# Reading a helical minibinder against a bacterial acetyltransferase

The target is an acetyltransferase (GNAT) family protein from Umboniibacter, possibly one domain of the full sequence. GNAT enzymes transfer an acetyl group from acetyl-CoA to another molecule.

Target sequence: MSEAVTVYYLAIESADFVAVSSQPEGCEIKQSTQSVGALNAFFYRWVGADWGWTDKLELTSEQWQTHAEGCELWIIYDRGTPAGYFELATEKGVTDLQYFGLAPHAVGRGLGKFALEFAIAQGLLRSPKLTVNTCTWDHPAALPNYLARGFKPLYQEVEQRE

The binder is an 86-residue helical minibinder.

Starting binder sequence: DERDEFEKLFERIFEALKEFFNNDQARDFLELLEQRFEQFLENFDDLEDAERFLKFFARIMELFFKNDDAYEEFLEVFRRAWEELD

The site on the target combines a greasy centre with polar edges. Target residues F17, A19, F114, F118, A121 and L125 offer hydrophobic surface, while S14, S22, Q23, E117, Q122 and R126 surround it with polar or charged groups. The starting binder meets this site mostly with helices 2 and 3. On helix 2, F29 and L32 pack against L125, R36 hydrogen-bonds to S14 and to the backbone of L124, and Q39 rests on P128. On helix 3, F56, I60, L63 and F64 cover the hydrophobic patch, and R59 hydrogen-bonds to the backbone of F17. In the loop that follows, K66 hydrogen-bonds to S22.

The structures and binding outcomes here all come from computation; none has been measured. Each variant is compared with the reference, meaning the best design so far, and only a variant predicted to be better replaces it.

## Q39W, L63I and K66H

Is the variant carrying Q39W, L63I and K66H likely to gain or lose affinity for the target?

Prediction: likely to lose affinity, by a large margin. The reference stays as it was.

In the reference, Q39 packs on P128, L63 packs on F17, A19, F114 and E117, and K66 hydrogen-bonds to S22. The model settles on no reliable placement for the three new side chains, so there are no new contacts to compare. The swaps arrive together, and the loss can't be assigned to any one of them.

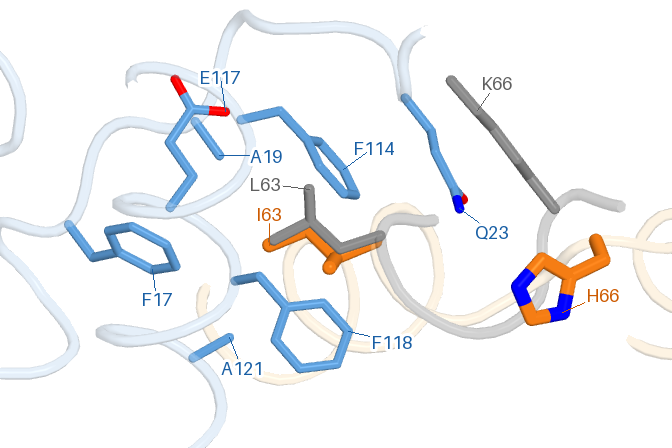
L63I and K66H, with the old side chains in gray, the new ones in orange and target residues including F17, A19, F114 and F118 in blue. Each close-up shows one of several predicted models, with close polar atoms joined by dashes; the description keeps to bonds found in a majority of the models.

## F64V

What does F64V do to complex formation with the target?

Prediction: complex formation is disfavoured, so the reference is kept.

F64 sits on helix 3 and packs on F118, A121, Q122 and L125. The variant's pose is too uncertain to show what V64 touches. A likely reason for the loss is size: valine is much smaller than phenylalanine and lacks its aromatic ring, so it can cover less of this patch. Here the swap stands alone, so the predicted loss belongs to it.

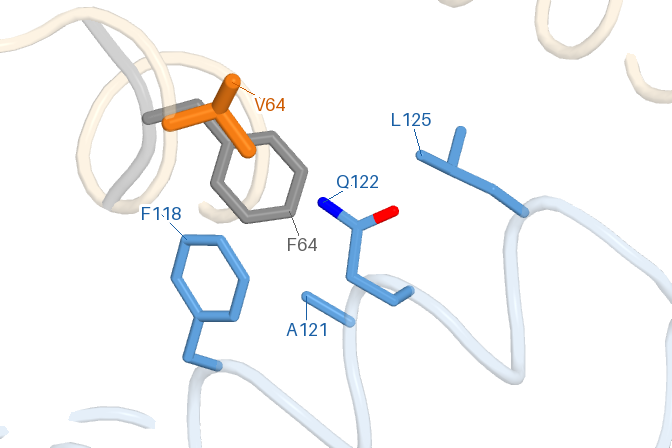
F64V beside target residues F118, A121, Q122 and L125.

## L32V, Q39F and K66I

I'm deciding whether to order the variant with L32V, Q39F and K66I. Does it bind better or worse than the reference?

Prediction: much worse, and the reference doesn't change.

L32, on helix 2, packs on L125 and R126 in the reference. Q39 covers P128 and K66 bonds to S22. None of the replacements has a dependable modelled position. One plausible contributor is K66I, which trades a charged, polar side chain for a greasy one next to a serine, but the bundle doesn't isolate it.

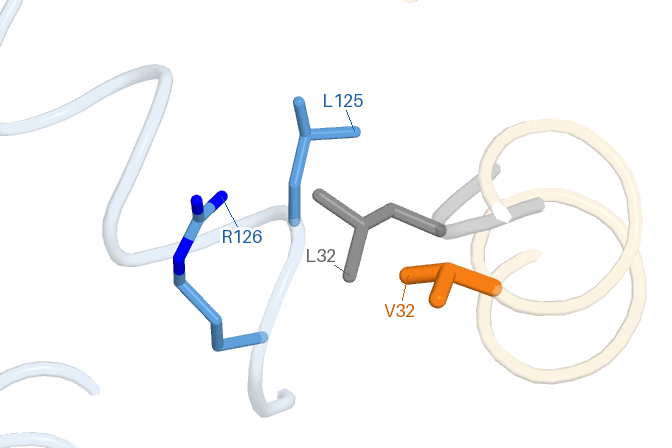
L32V beside target residues L125 and R126.

## L32Y

Tag the L32Y variant: better, worse or tie?

Prediction: worse, and by a lot. L32 remains in the reference.

This single swap tests the helix 2 position that packs on L125 and R126. The modelled complex is not settled enough to say where Y32 goes. Tyrosine is bulkier than leucine and carries a polar hydroxyl, so it may not suit the space leucine fills, though no contact confirms this.

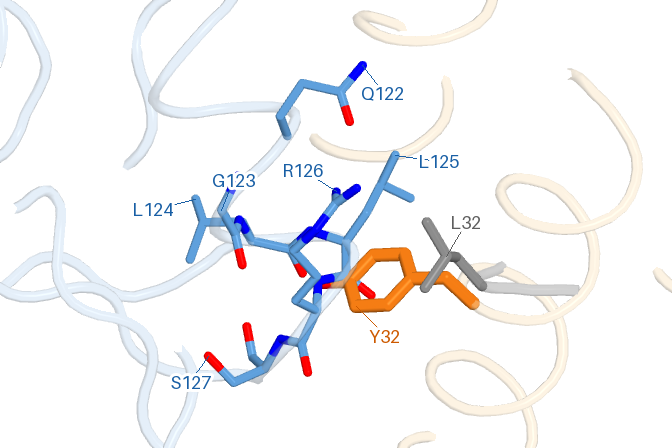
L32Y laid onto the earlier design's pose, near target residues L124, L125 and R126.

## L33F, R36K and K66P

Does predicted binding rise after L33F, R36K and K66P?

Prediction: no, it falls sharply. The reference holds its place.

L33 has no steady target contact to lose. R36 has several: hydrogen bonds to S14 and the backbone of L124, plus packing on L125, S127 and P128. K66 has its bond to S22. The new side chains can't be placed with confidence. Proline can't offer the charged group that lysine does, which may contribute, but the three effects remain tangled.

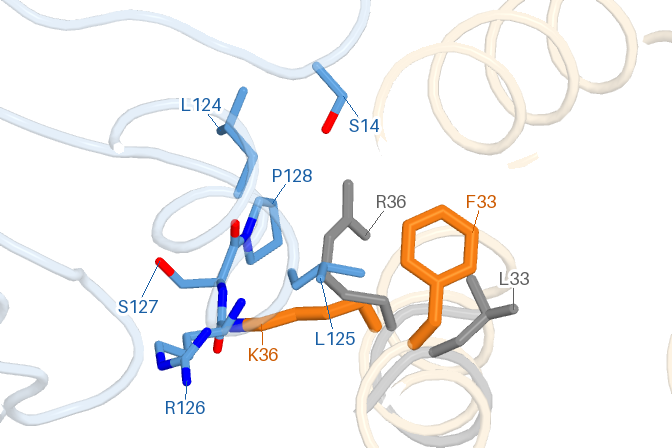
R36K and L33F laid onto the earlier design's pose, near target residues S14, L124, L125 and P128.

## E62K

Is the E62K variant likely to gain or lose affinity?

Prediction: likely to gain affinity. E62K is carried forward into a new reference.

Position 62 is on helix 3, and neither E62 nor K62 makes a steady contact with the target. The changes appear nearby: R59 adds a hydrogen bond to the backbone of A15, while L63 no longer packs on F17. The swap reverses the charge at this position, but the contacts don't show directly why that should help.

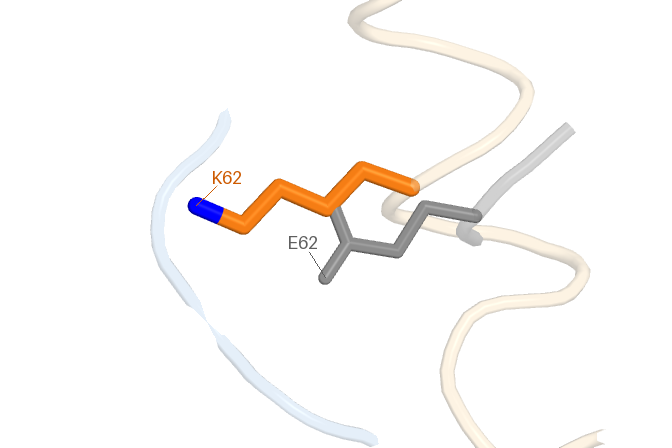
E62K, with no target residue close enough to be drawn.

## I60V, L63V and N67E

How do I60V, L63V and N67E together affect complex formation?

Prediction: complex formation is favoured, and all three swaps join the reference.

V60 keeps the packing of I60 on A121 and L125. At position 63, leucine packs on F114 and E117, whereas valine packs on F17, F118 and A121. E67, in the loop, makes only slight contact with Q23. Elsewhere, K62 now hydrogen-bonds to the backbone of A19, while K66 gives up its bond to S22. The smaller valines remain hydrophobic, which suits this patch, but the gain belongs to the set.

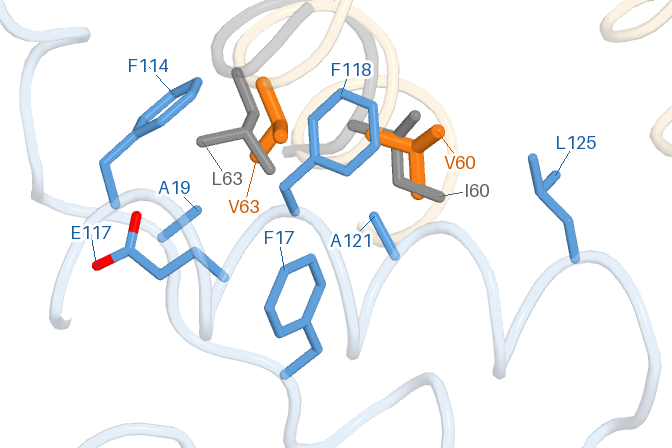
L63V and I60V beside target residues including F17, F118, A121 and L125.

## R52A, R59N and K66N

Would the variant with R52A, R59N and K66N be a better order than the reference?

Prediction: no, it binds worse. The reference keeps R52, R59 and K66.

R52 packs on A15, and A52 scarcely reaches it. R59 bonds to the backbone of A15 and F17, while N59 bonds to the backbone of F17 and A19 and packs on F17 and V18. N66 gains a hydrogen bond to Q23 and packs on it. K62 also packs on A19, but V60 leaves A121. The new polar contacts look useful, so the contact picture alone doesn't explain the loss.

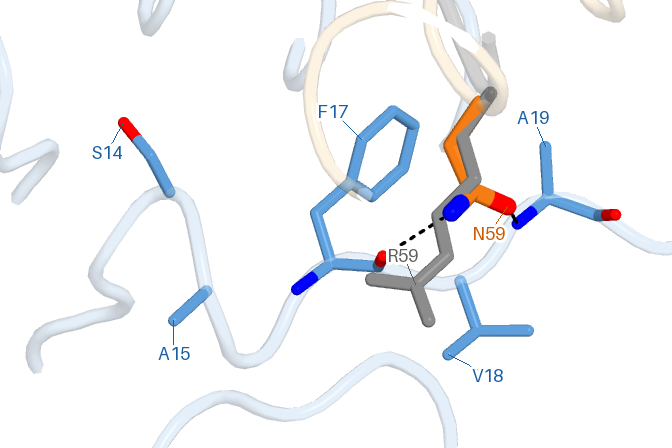
R59N beside target residues S14, A15, F17, V18 and A19.

## N22H, F29L and F44V

Which tag fits N22H, F29L and F44V: better, worse or tie?

Prediction: worse, with a large drop. The reference is unchanged.

N22 and F44 are loop residues without steady target contacts, before or after the swaps. F29, on helix 2, packs on L125, but L29 makes only light contact there. L33 picks up some packing on L125 instead. Losing the larger aromatic side chain may weaken this edge, though the bundle leaves the share of each swap open.

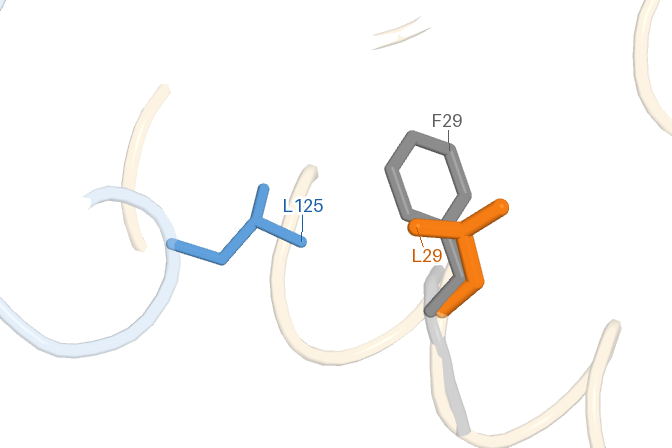
F29L beside target residue L125.

## K8R, E19R and F64V

Does predicted binding rise with K8R, E19R and F64V?

Prediction: no, it falls, and the reference stays.

K8 and E19 are on helix 1, away from steady target contact, and so are their arginine replacements. F64 packs on F118, A121, Q122 and L125. V64 only grazes the first three and loses L125. R52 also leaves A15, R59 drops its bond to the A15 backbone, and V63 stops packing on F17. Valine's smaller size fits the thinner contact, in line with F64V on its own, but the helix 1 swaps could also matter.

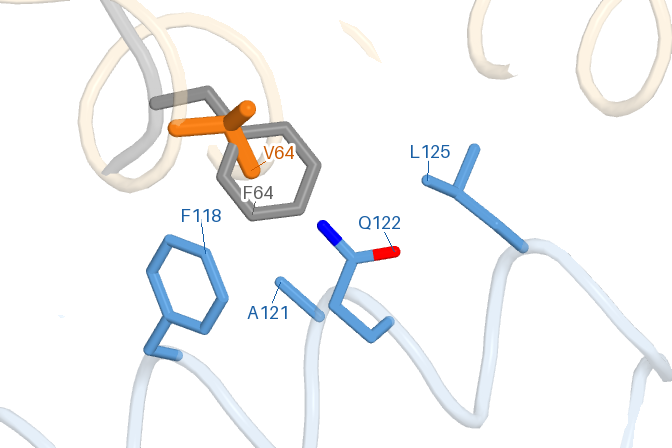
F64V beside target residues F118, A121, Q122 and L125.

## R36K, R52Q and F56H

Is a variant with R36K, R52Q and F56H likely to gain or lose affinity?

Prediction: likely to lose affinity. None of the three is adopted.

K36 exchanges the contacts of R36 for a hydrogen bond to the backbone of R126 and packing on R126. Q52 has no steady contact, where R52 packed on A15. H56 still packs on S14 and L124, adds P128, and hydrogen-bonds to S14 and the L124 backbone. Meanwhile, R59 loses its backbone bonds to A15 and F17. Histidine's extra polar contacts evidently don't rescue the set, but which swap costs most is unknown.

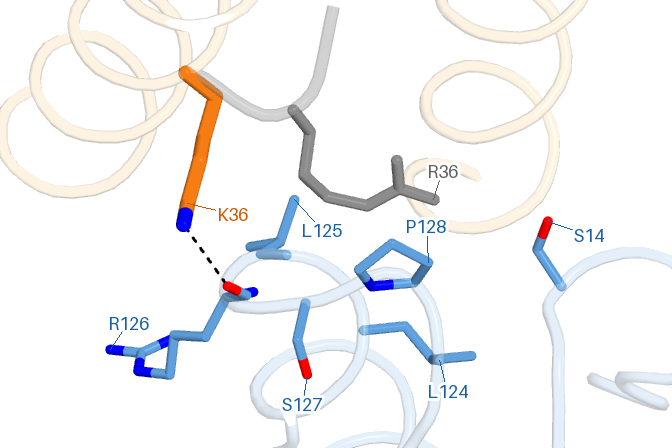
R36K beside target residues including S14, L124, R126 and P128.

## Q35G, R52A and R59N

What happens to complex formation with Q35G, R52A and R59N?

Prediction: complex formation is favoured, and this variant becomes the reference.

Position 35 has no steady target contact with either residue. A52 only brushes A15, where R52 packed. N59 hydrogen-bonds to the backbone of F17 and A19 and packs on F17 and V18. V60 now packs on F17 rather than A121, and K62 packs on A19. Asparagine is small and polar, which may suit these exposed backbone groups. R52A and R59N also appeared in the losing set with K66N; that set lacked Q35G, so the comparison alone can't separate those two differences.

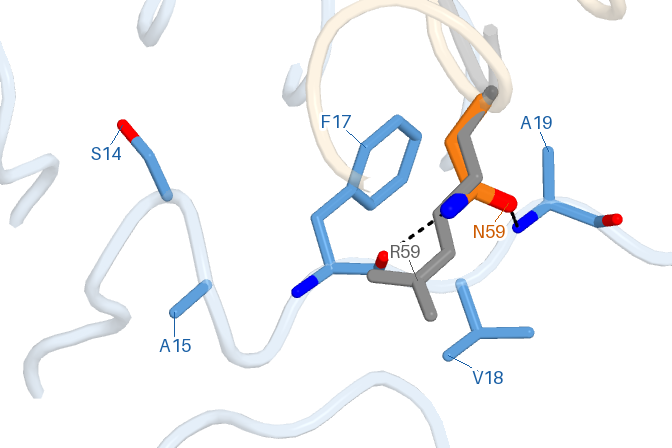
R59N beside target residues S14, A15, F17, V18 and A19.

## D46T, F64V and K66N

Would D46T, F64V and K66N together make a better binder to order than the reference?

Prediction: no, a much worse one. The reference remains in place.

D46 and T46 both lack steady target contacts. V64 retains only faint contact with F118 and Q122, far less than F64 has. N66 packs on Q23, where K66 lightly touched S22. N59 adds packing on A19, but V63 loses F17. The smaller side chain at 64 again accompanies a thinner hydrophobic contact, although this set doesn't isolate it.

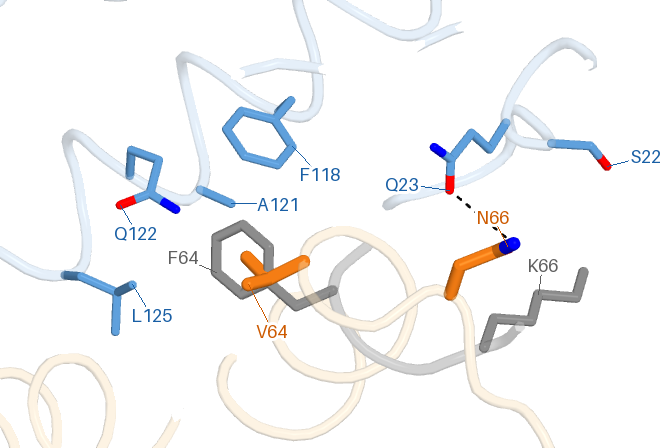
F64V and K66N beside target residues including S22, Q23, F118 and L125.

## K66N

Tag K66N alone: better, worse or tie?

Prediction: worse, by a wide margin. K66 stays in the reference.

K66 makes only light contact with S22, and N66 lightly touches S22 and Q23. Such similar contacts don't explain so large a loss. Losing lysine's positive charge is one possible reason. As a single swap, it does show that the model disfavours asparagine here, which makes K66N a credible culprit in the earlier losing sets.

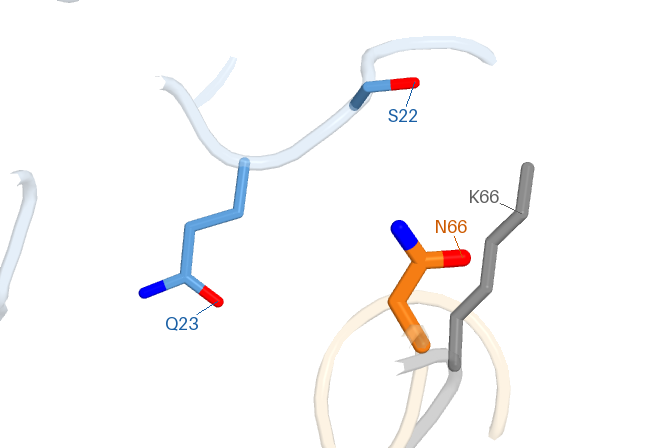
K66N beside target residues S22 and Q23.

## F56S

Does predicted binding rise after F56S?

Prediction: no, it falls heavily, and F56 is retained.

F56, on helix 3, packs on S14 and L124. S56 keeps only S14. R36 also loses its bond to S14, Q39 leaves P128, and N59 stops packing on F17. F57 gains packing on L125, and V60 on S14 and A121, without making up the difference. Serine is small and polar, so it probably can't replace the hydrophobic bulk of phenylalanine.

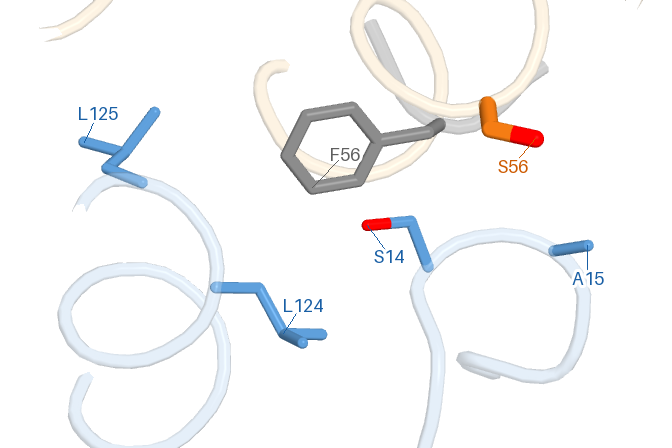
F56S beside target residues S14, A15, L124 and L125.

## The design that emerges

The best design is the variant that brought in Q35G, R52A and R59N, on top of E62K, I60V, L63V and N67E. It is predicted to bind far better than the starting binder, and its modelled interface is confident.

Final binder sequence: DERDEFEKLFERIFEALKEFFNNDQARDFLELLEGRFEQFLENFDDLEDAEAFLKFFANVMKVFFKEDDAYEEFLEVFRRAWEELD

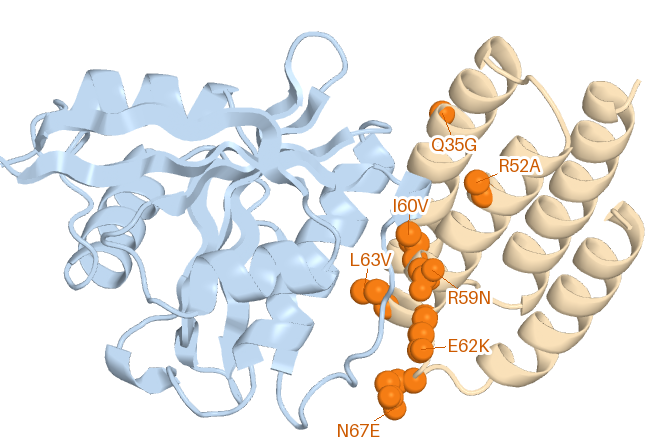
The whole final complex, with the target in pale blue, the binder in pale orange and side chains that differ from the start as orange spheres.

## What this target wants from a binder

The predictions favor a hydrophobic core on helix 3. F64 should stay a large aromatic: valine loses alone and in both sets that include it. F56 also looks important, since serine loses heavily alone and histidine loses within a set. Valines at 60 and 63 fit the best design, packing around F17, F118, A121 and L125, though they were only tested together.

On helix 2, leucine is favored at 32, with tyrosine clearly disfavored and valine seen only in a losing set. F29, R36 and Q39 are best kept for now, but every swap there came in company, so their individual importance is less certain.

Around the target's F17 to A19 loop, small or flexible polar side chains look useful. N59 and K62 both hydrogen-bond to its backbone in the final model. E62K wins alone, while N59 appears in both a winning and a losing set.

Finally, the predictions favor keeping lysine at 66. Asparagine loses badly alone, and histidine, isoleucine and proline appear only in losing sets. Its visible contacts are modest, a reminder that a position can matter to the model for reasons the contacts don't reveal.